Engineer: The target is a cupin domain-containing protein from Cryobacterium: METSVGPTTFIPDIIDGTVVEPGRIHHTKVLSSPGVRVVVLTFEAGHILQEHNAPKVLLMQALAGRLLVSANGAVHELTPGALLRLDANVPHSVEAFEESRLMLTLIG

The starting nanobody, numbered sequentially along its chain, is: QVQLQESGGGLEQPGGSLRLSCATSGVTSNIYTVGWYRQAPGKQRELVATFVRGRYKYYADFVEGRFTISRDNAKNTVYLQMNGLRPEDTAVYYCHAKEKIRDTAGAREYWGQGTQVTVSS

A model of the two together, with the target as the first chain:
């Protein structure tokens, strides 16, 4: 994880350094700076992230793979190119259909 | 132990309808999804429709409003109502369930034996 100490932070490859962990969803801390945190969750096929919420606005994007996100009464499929925004404290759960990298951006 | 048994497949004409049934037994509170996949010859199994956490419904984009998933808890049965059938819906349809494994991210999967749906003129 890089804690930013200057006005800019550049990470040339977020996926490099992510790890597939059998039986667990691996959390890679990518960036932590005032008002913005970025974490990548790495899933094996079939992994389920049980219901969570975050005290911050959350953007969810797949960098790779395919996931279903259940939140606020709806189910959304995330593949590269899709974006889901959740207000703070919105409960959500996630299921991966294949090996996936889910980028979470927490704002606030 | 979760057991799944499909029925209701058959031969239909384009535009026709079928209702698939999945009798379930051994279902626990740890079931994350229960639904339907299909596999056409030479293709991978693909998700058609599923219940998520016993209450949310998901449909694949190719369904295009033609199929409806439902359940009858008194009969322990999950249904797939298939309307507006097309030749590309020809496949073996499988009932499928995922059971969340406690204290891991993993899940246990259960598959029925499958029921053939054939759509041809």

Where does it sit?

Analyst: Its three CDR loops and a little framework cover target strands carrying Ile48, Leu68, Val75 and Glu95, and loops around Gly23, Glu51 and Gly73. All structures and effects here come from comparing computer predictions, not from measurement.

Engineer: The nanobody's Val52, in CDR2, rests against target Val75. Does isoleucine in its place weaken predicted binding?

Analyst: No, it strengthens it, making this the incumbent, our best so far. Ile52 keeps that contact, and nearby Tyr56 gains target Ala71 and Ala74. The extra carbon probably fills this hydrophobic patch better.

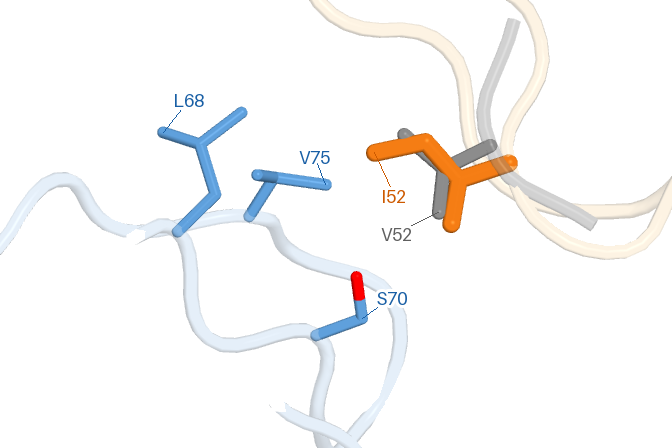
Isoleucine in place of Val52 near target Leu68, Ser70 and Val75, with the old side chain gray, the new orange and the target blue. Each close-up shows one of several predicted models, with close polar atoms joined by dashes; some don't hold up in repeat predictions, and the text doesn't count them.

Engineer: Tyr32 in CDR1 touches target Ile48, Ser93 and Glu95, Ile52 touches Val75, and Lys100 in CDR3 touches Ile48 and Gln50. With tryptophan, arginine and tyrosine respectively, should we expect improvement?

Analyst: No, expect a steep decline. No reliable pose emerges. Arginine's charge may suit the hydrophobic patch poorly, but three mutations are confounded.

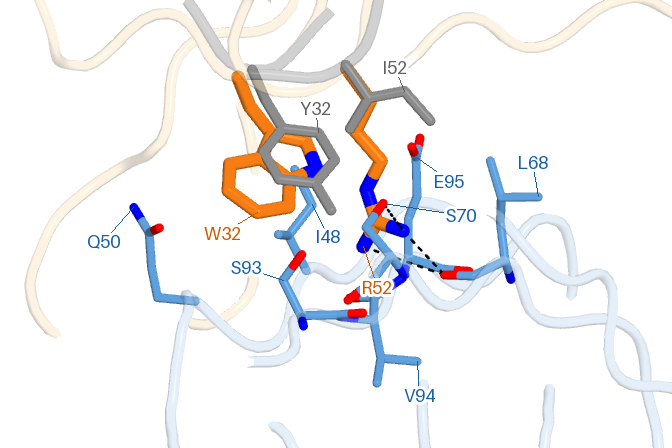
Trp32 and Arg52 near target Ile48, Leu68 and Glu95.

Engineer: CDR3's Thr104 grazes target Gly23. Is it correct that isoleucine there outperforms the incumbent?

Analyst: Incorrect; it is predicted to do far worse, with no dependable placement. So faint a contact doesn't explain that. Perhaps threonine supports the loop's shape.

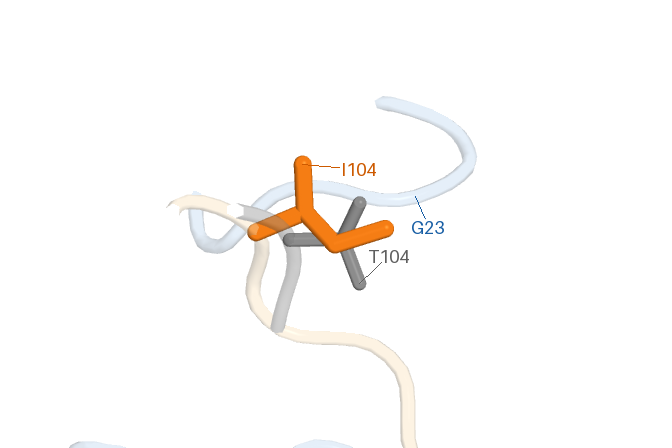
Isoleucine in place of Thr104 beside target Gly23.

Engineer: In CDR2, Arg55 forms a salt bridge with target Glu51, Tyr56 covers Ser70, Ala71 and Gly73 through Val75, and Tyr58 covers Leu68 and Val75. With histidine, aspartate and glycine respectively, is modelled binding tighter or looser?

Analyst: Much looser, it seems, and the pose becomes uncertain. Losing two rings and a charge pair plausibly strips away too much interface.

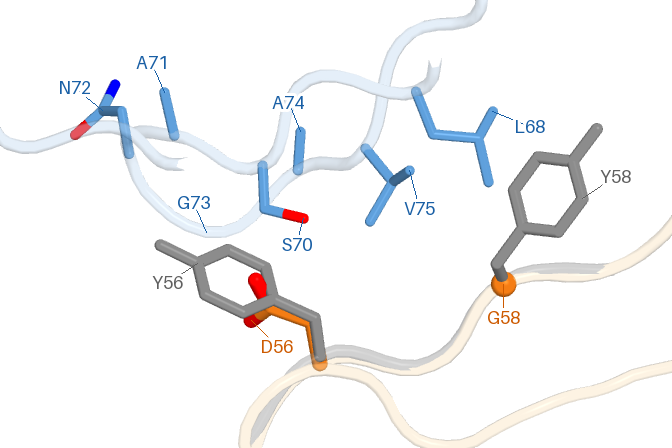
Asp56 and Gly58, overlaid on the earlier pose, near target Leu68, Gly73 and Val75.

Engineer: Take valine in place of Ile52, isoleucine in place of Arg55 and glutamate in place of Tyr58, positions touching target Val75, Glu51 and Leu68. Does that weaken predicted binding?

Analyst: Yes, sharply, leaving no trustworthy pose. The starting design already has Val52, so I suspect the lost salt bridge, or an acid approaching target Glu77.

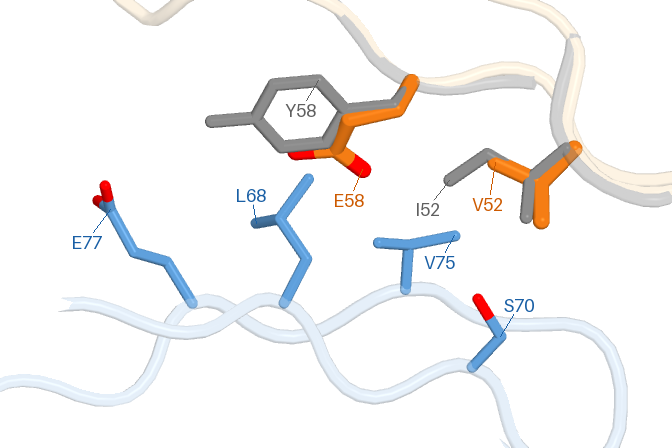
Val52 and Glu58, overlaid on the earlier pose, near target Leu68, Val75 and Glu77.

Engineer: CDR3's Ala105 makes backbone hydrogen bonds with target Gly23 and Ile48 and nestles against Arg24, Ile25 and His47. Gly106 brushes Gly23 and His47. Should we expect improvement from tryptophan and glutamate there, plus asparagine in place of Tyr56 over the Ala71 patch?

Analyst: No, expect a large decline, without a settled pose. Bulk may crowd that close backbone approach, though removing the tyrosine ring could also be responsible.

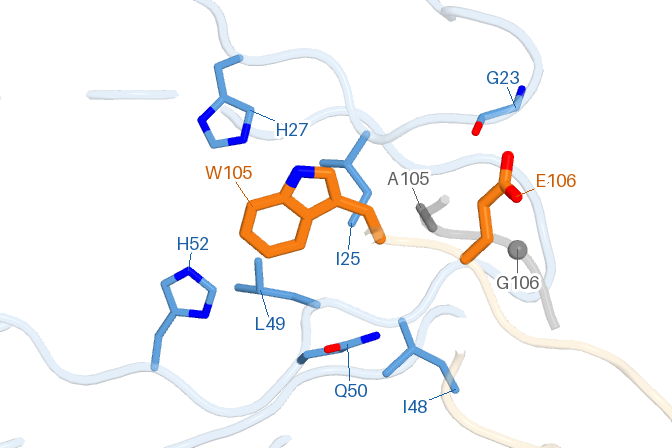
Trp105 and Glu106 near target Gly23, Ile25 and Ile48.

Engineer: CDR3's Lys98 pairs with target Glu95, while Lys100 and Ala105 both meet Ile48. Does a variant with glutamine, aspartate and aspartate respectively outperform the incumbent?

Analyst: No, it falls far short in the prediction and finds no clear pose. Trading two positive charges for two negative ones probably suits this acidic site badly.

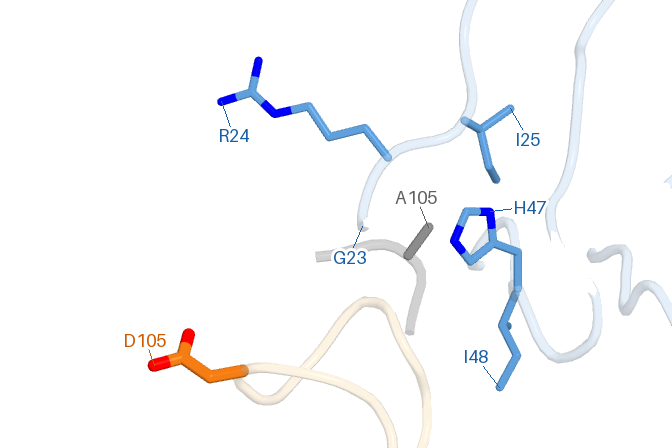
Asp105, overlaid on the earlier pose, near target Arg24, Ile25 and His47.

Engineer: The next step puts serine in place of Thr33, threonine in place of Lys57 and tyrosine in place of Lys100. The first two skim target Glu95 and Val75; Lys100 lies on Ile48 and Gln50. Tighter or looser?

Analyst: Apparently neither; predicted binding is about level, so the incumbent stays. Ser33 loses contact, Thr57 still skims Val75, and Tyr100 keeps only Gln50. These positions seem forgiving.

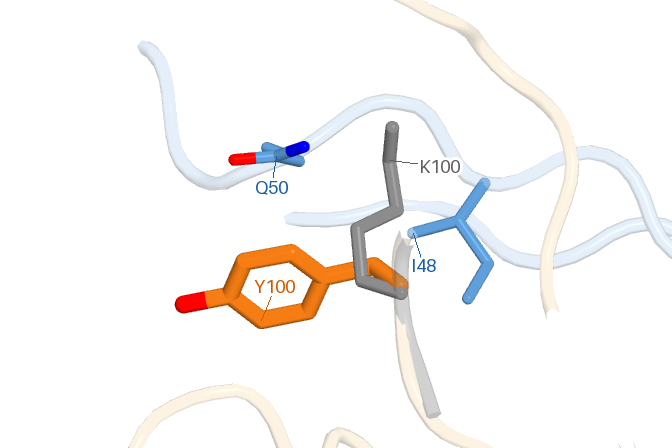
Tyrosine in place of Lys100 beside target Ile48 and Gln50.

Engineer: Tyr56 and Tyr58 together span the target from Leu68 to Val75. Do lysine and glycine, respectively, weaken predicted binding?

Analyst: Yes, severely, and no convincing pose remains. A flexible charged chain and a bare backbone probably cannot replace two flat rings on a largely nonpolar surface.

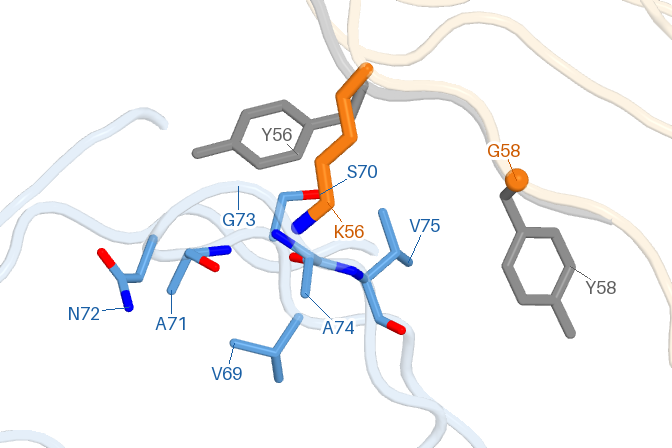
Lys56 and Gly58, overlaid on the earlier pose, near target Ser70, Ala71 and Val75.

Engineer: Consider tryptophan in place of Tyr32, which hydrogen-bonds to target Ser93; serine in place of Thr33, near Glu95; and proline in place of Ala105, backbone-bonded to Gly23 and Ile48. Should we expect improvement?

Analyst: Yes, improvement is expected, and all three carry forward. Trp32 lies on target Ile48 and Ser93 and hydrogen-bonds to Glu95, while Ser33 makes no lasting contact. Pro105, lacking an amide hydrogen, gives up the Gly23 bond but keeps the Ile48 one and fits against Gly23, Arg24, Ile25 and His47. It may stiffen the loop, though no mutation earns sole credit.

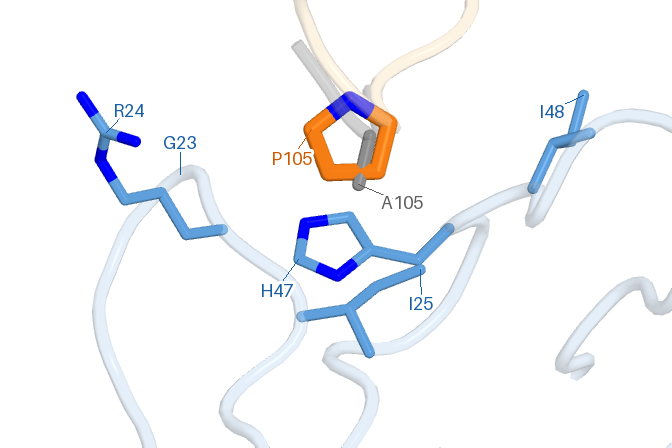
Proline in place of Ala105 among target Gly23, Arg24, Ile25, His47 and Ile48.

Engineer: Tyr58 covers target Leu68 and Val75, and Gly106 brushes His47. Do arginine and methionine, respectively, outperform the new incumbent?

Analyst: No, they are predicted to underperform badly. Arg58 keeps those contacts, reaches target Phe97 and pairs with Glu77, but sits near positive Arg66. The nanobody's Leu47 loses Phe97, Ile52 loses Val75, and Met106 makes only glancing contact. The new salt bridge may cost more packing than it is worth.

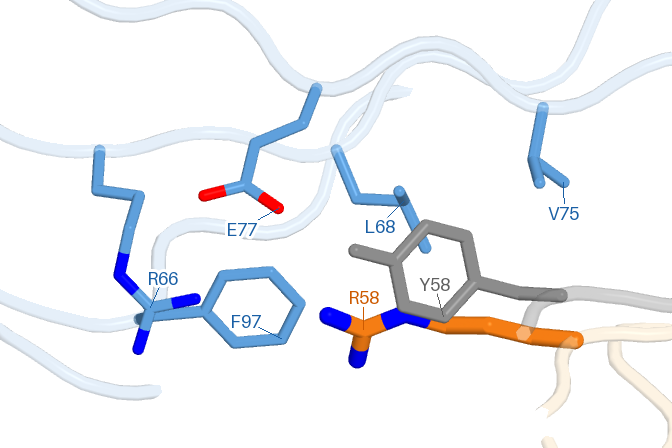
Arginine in place of Tyr58 near target Arg66, Glu77 and Phe97.

Engineer: Take leucine in place of Ile31 and serine in place of Glu109, neither steadily touching the target, plus lysine in place of Arg55, which pairs with Glu51. Tighter or looser?

Analyst: Neither, it seems; modelled binding is about unchanged. Leu31 and Ser109 stay clear and Lys55 only grazes target Glu51. Keeping a positive charge nearby may suffice.

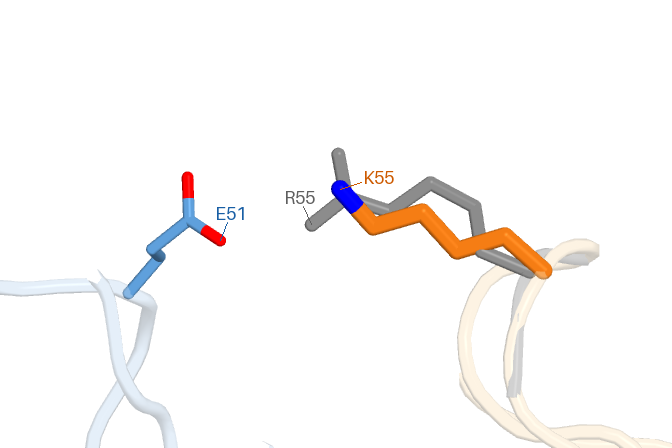
Lysine in place of Arg55 beside target Glu51.

Engineer: Do just those two off-interface mutations, Leu31 and Ser109, weaken predicted binding?

Analyst: No, it looks unaffected, probably because neither engages the target. We keep the incumbent.

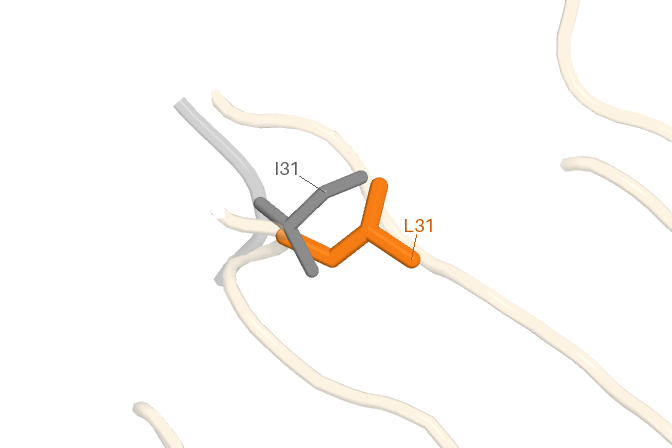
Leucine in place of Ile31, with no target residue close enough to draw.

Engineer: Suppose tyrosine replaces Arg55, the partner of target Glu51, and phenylalanines replace Tyr56 and Tyr58 around Val75. Should we expect improvement?

Analyst: No, expect a decline. Both rings keep their contacts and Phe58 adds target Glu77, but Tyr55 holds nothing steadily. The missing salt bridge is a likely cause, though the lost hydroxyls could matter.

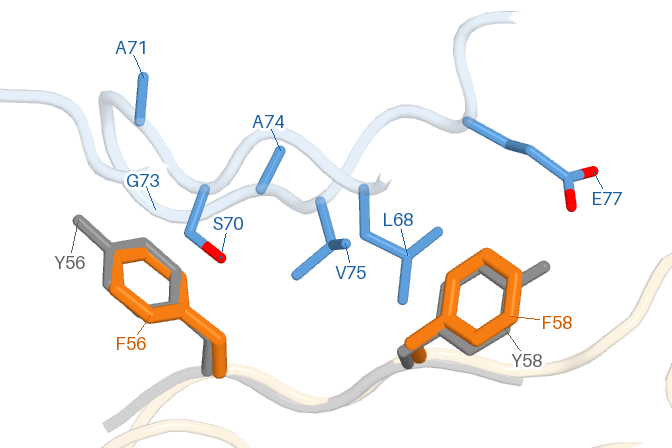
Phe56 and Phe58 near target Leu68, Ala71, Val75 and Glu77.

Engineer: Trp32 hydrogen-bonds to target Glu95, and CDR2's Arg53 forms a salt bridge with Glu51. Do methionine and asparagine, respectively, outperform the incumbent?

Analyst: No, the prediction is far worse. Met32 touches target Ile48 and Glu95 without the hydrogen bond, Asn53 merely grazes Ser93, and Lys100 loses Ile48. Removing the broad ring may be costly, but the mutations aren't separated.

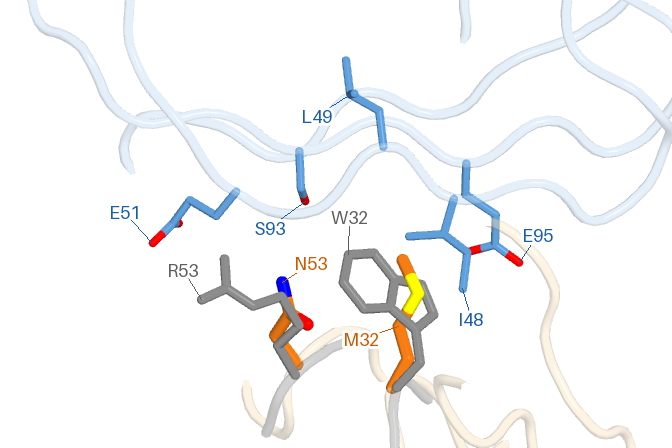
Met32 and Asn53 near target Ile48, Glu51, Ser93 and Glu95.

Engineer: Now valine replaces Ile52 on target Val75, arginine replaces Tyr56 over Ala71, and glutamine replaces Ala107, which skims Ile48. Tighter or looser?

Analyst: Much looser in the model, with no credible pose. Every variant lacking a ring at position 56 fares similarly, suggesting it matters, though each carries other mutations.

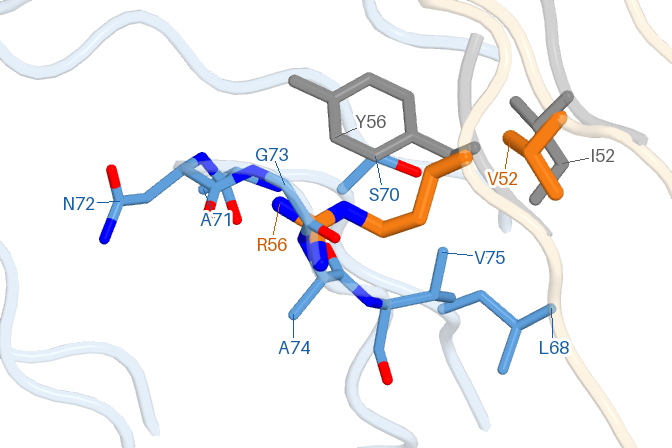
Arg56 and Val52, overlaid on the earlier pose, near target Ala71, Gly73 and Val75.

Engineer: Arg53 and Arg55 both pair with target Glu51. Do aspartate and lysine, respectively, weaken predicted binding?

Analyst: No, they strengthen it, and both are kept. Lys55 holds the salt bridge and Tyr56 gains a hydrogen bond to the backbone of target Asn72. Yet Asp53 sits near like-charged Glu51, Lys98 packs less against Glu95, and Lys100 loses Ile48, so contacts don't fully explain the gain. Lys55 brings no benefit in its earlier setting, hinting that Asp53 or the combination helps CDR2 settle.

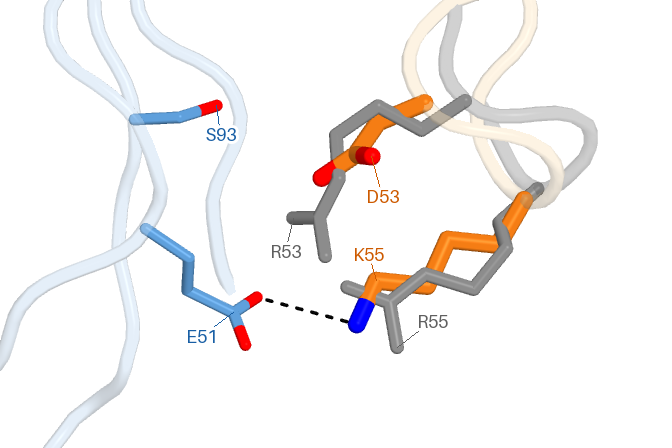
Asp53 and Lys55 near target Glu51 and Ser93.

Engineer: Which design is best overall?

Analyst: That one, with Trp32, Ser33, Ile52, Asp53, Lys55 and Pro105. It has a confidently modelled interface and is predicted to bind far better than the start: QVQLQESGGGLEQPGGSLRLSCATSGVTSNIWSVGWYRQAPGKQRELVATFIDGKYKYYADFVEGRFTISRDNAKNTVYLQMNGLRPEDTAVYYCHAKEKIRDTPGAREYWGQGTQVTVSS

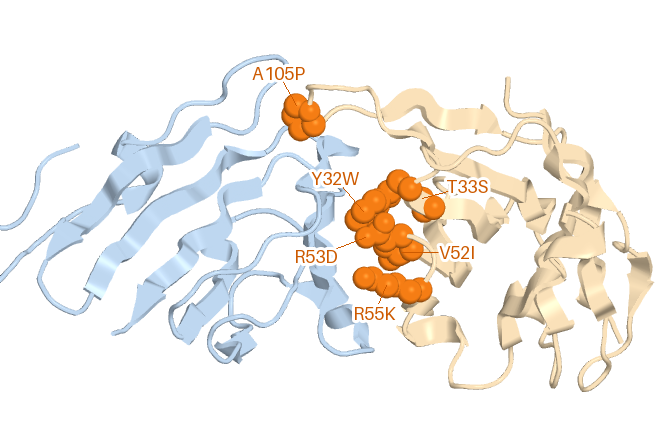
The final complex, target pale blue and nanobody pale orange, with side chains that differ from the start as orange spheres.

Engineer: What does this target want from a binder?

Analyst: The predictions favor aromatic rings at nanobody positions 56 and 58, with isoleucine at 52, covering the target from Leu68 to Val75. They favor tryptophan at 32 against Ile48 and Ser93, and compact proline at 105, backbone-bonded to Ile48. Positive side chains at 55 and 98 suit target Glu51 and Glu95, while 53 needn't be positive.

They disfavor isoleucine at 104, and combinations that remove those rings, put charge on the hydrophobic patch, or add bulk or acid at 105 and 106. Positions 31, 33, 57, 100 and 109 appear to tolerate the mutations tried in the steps that come out level.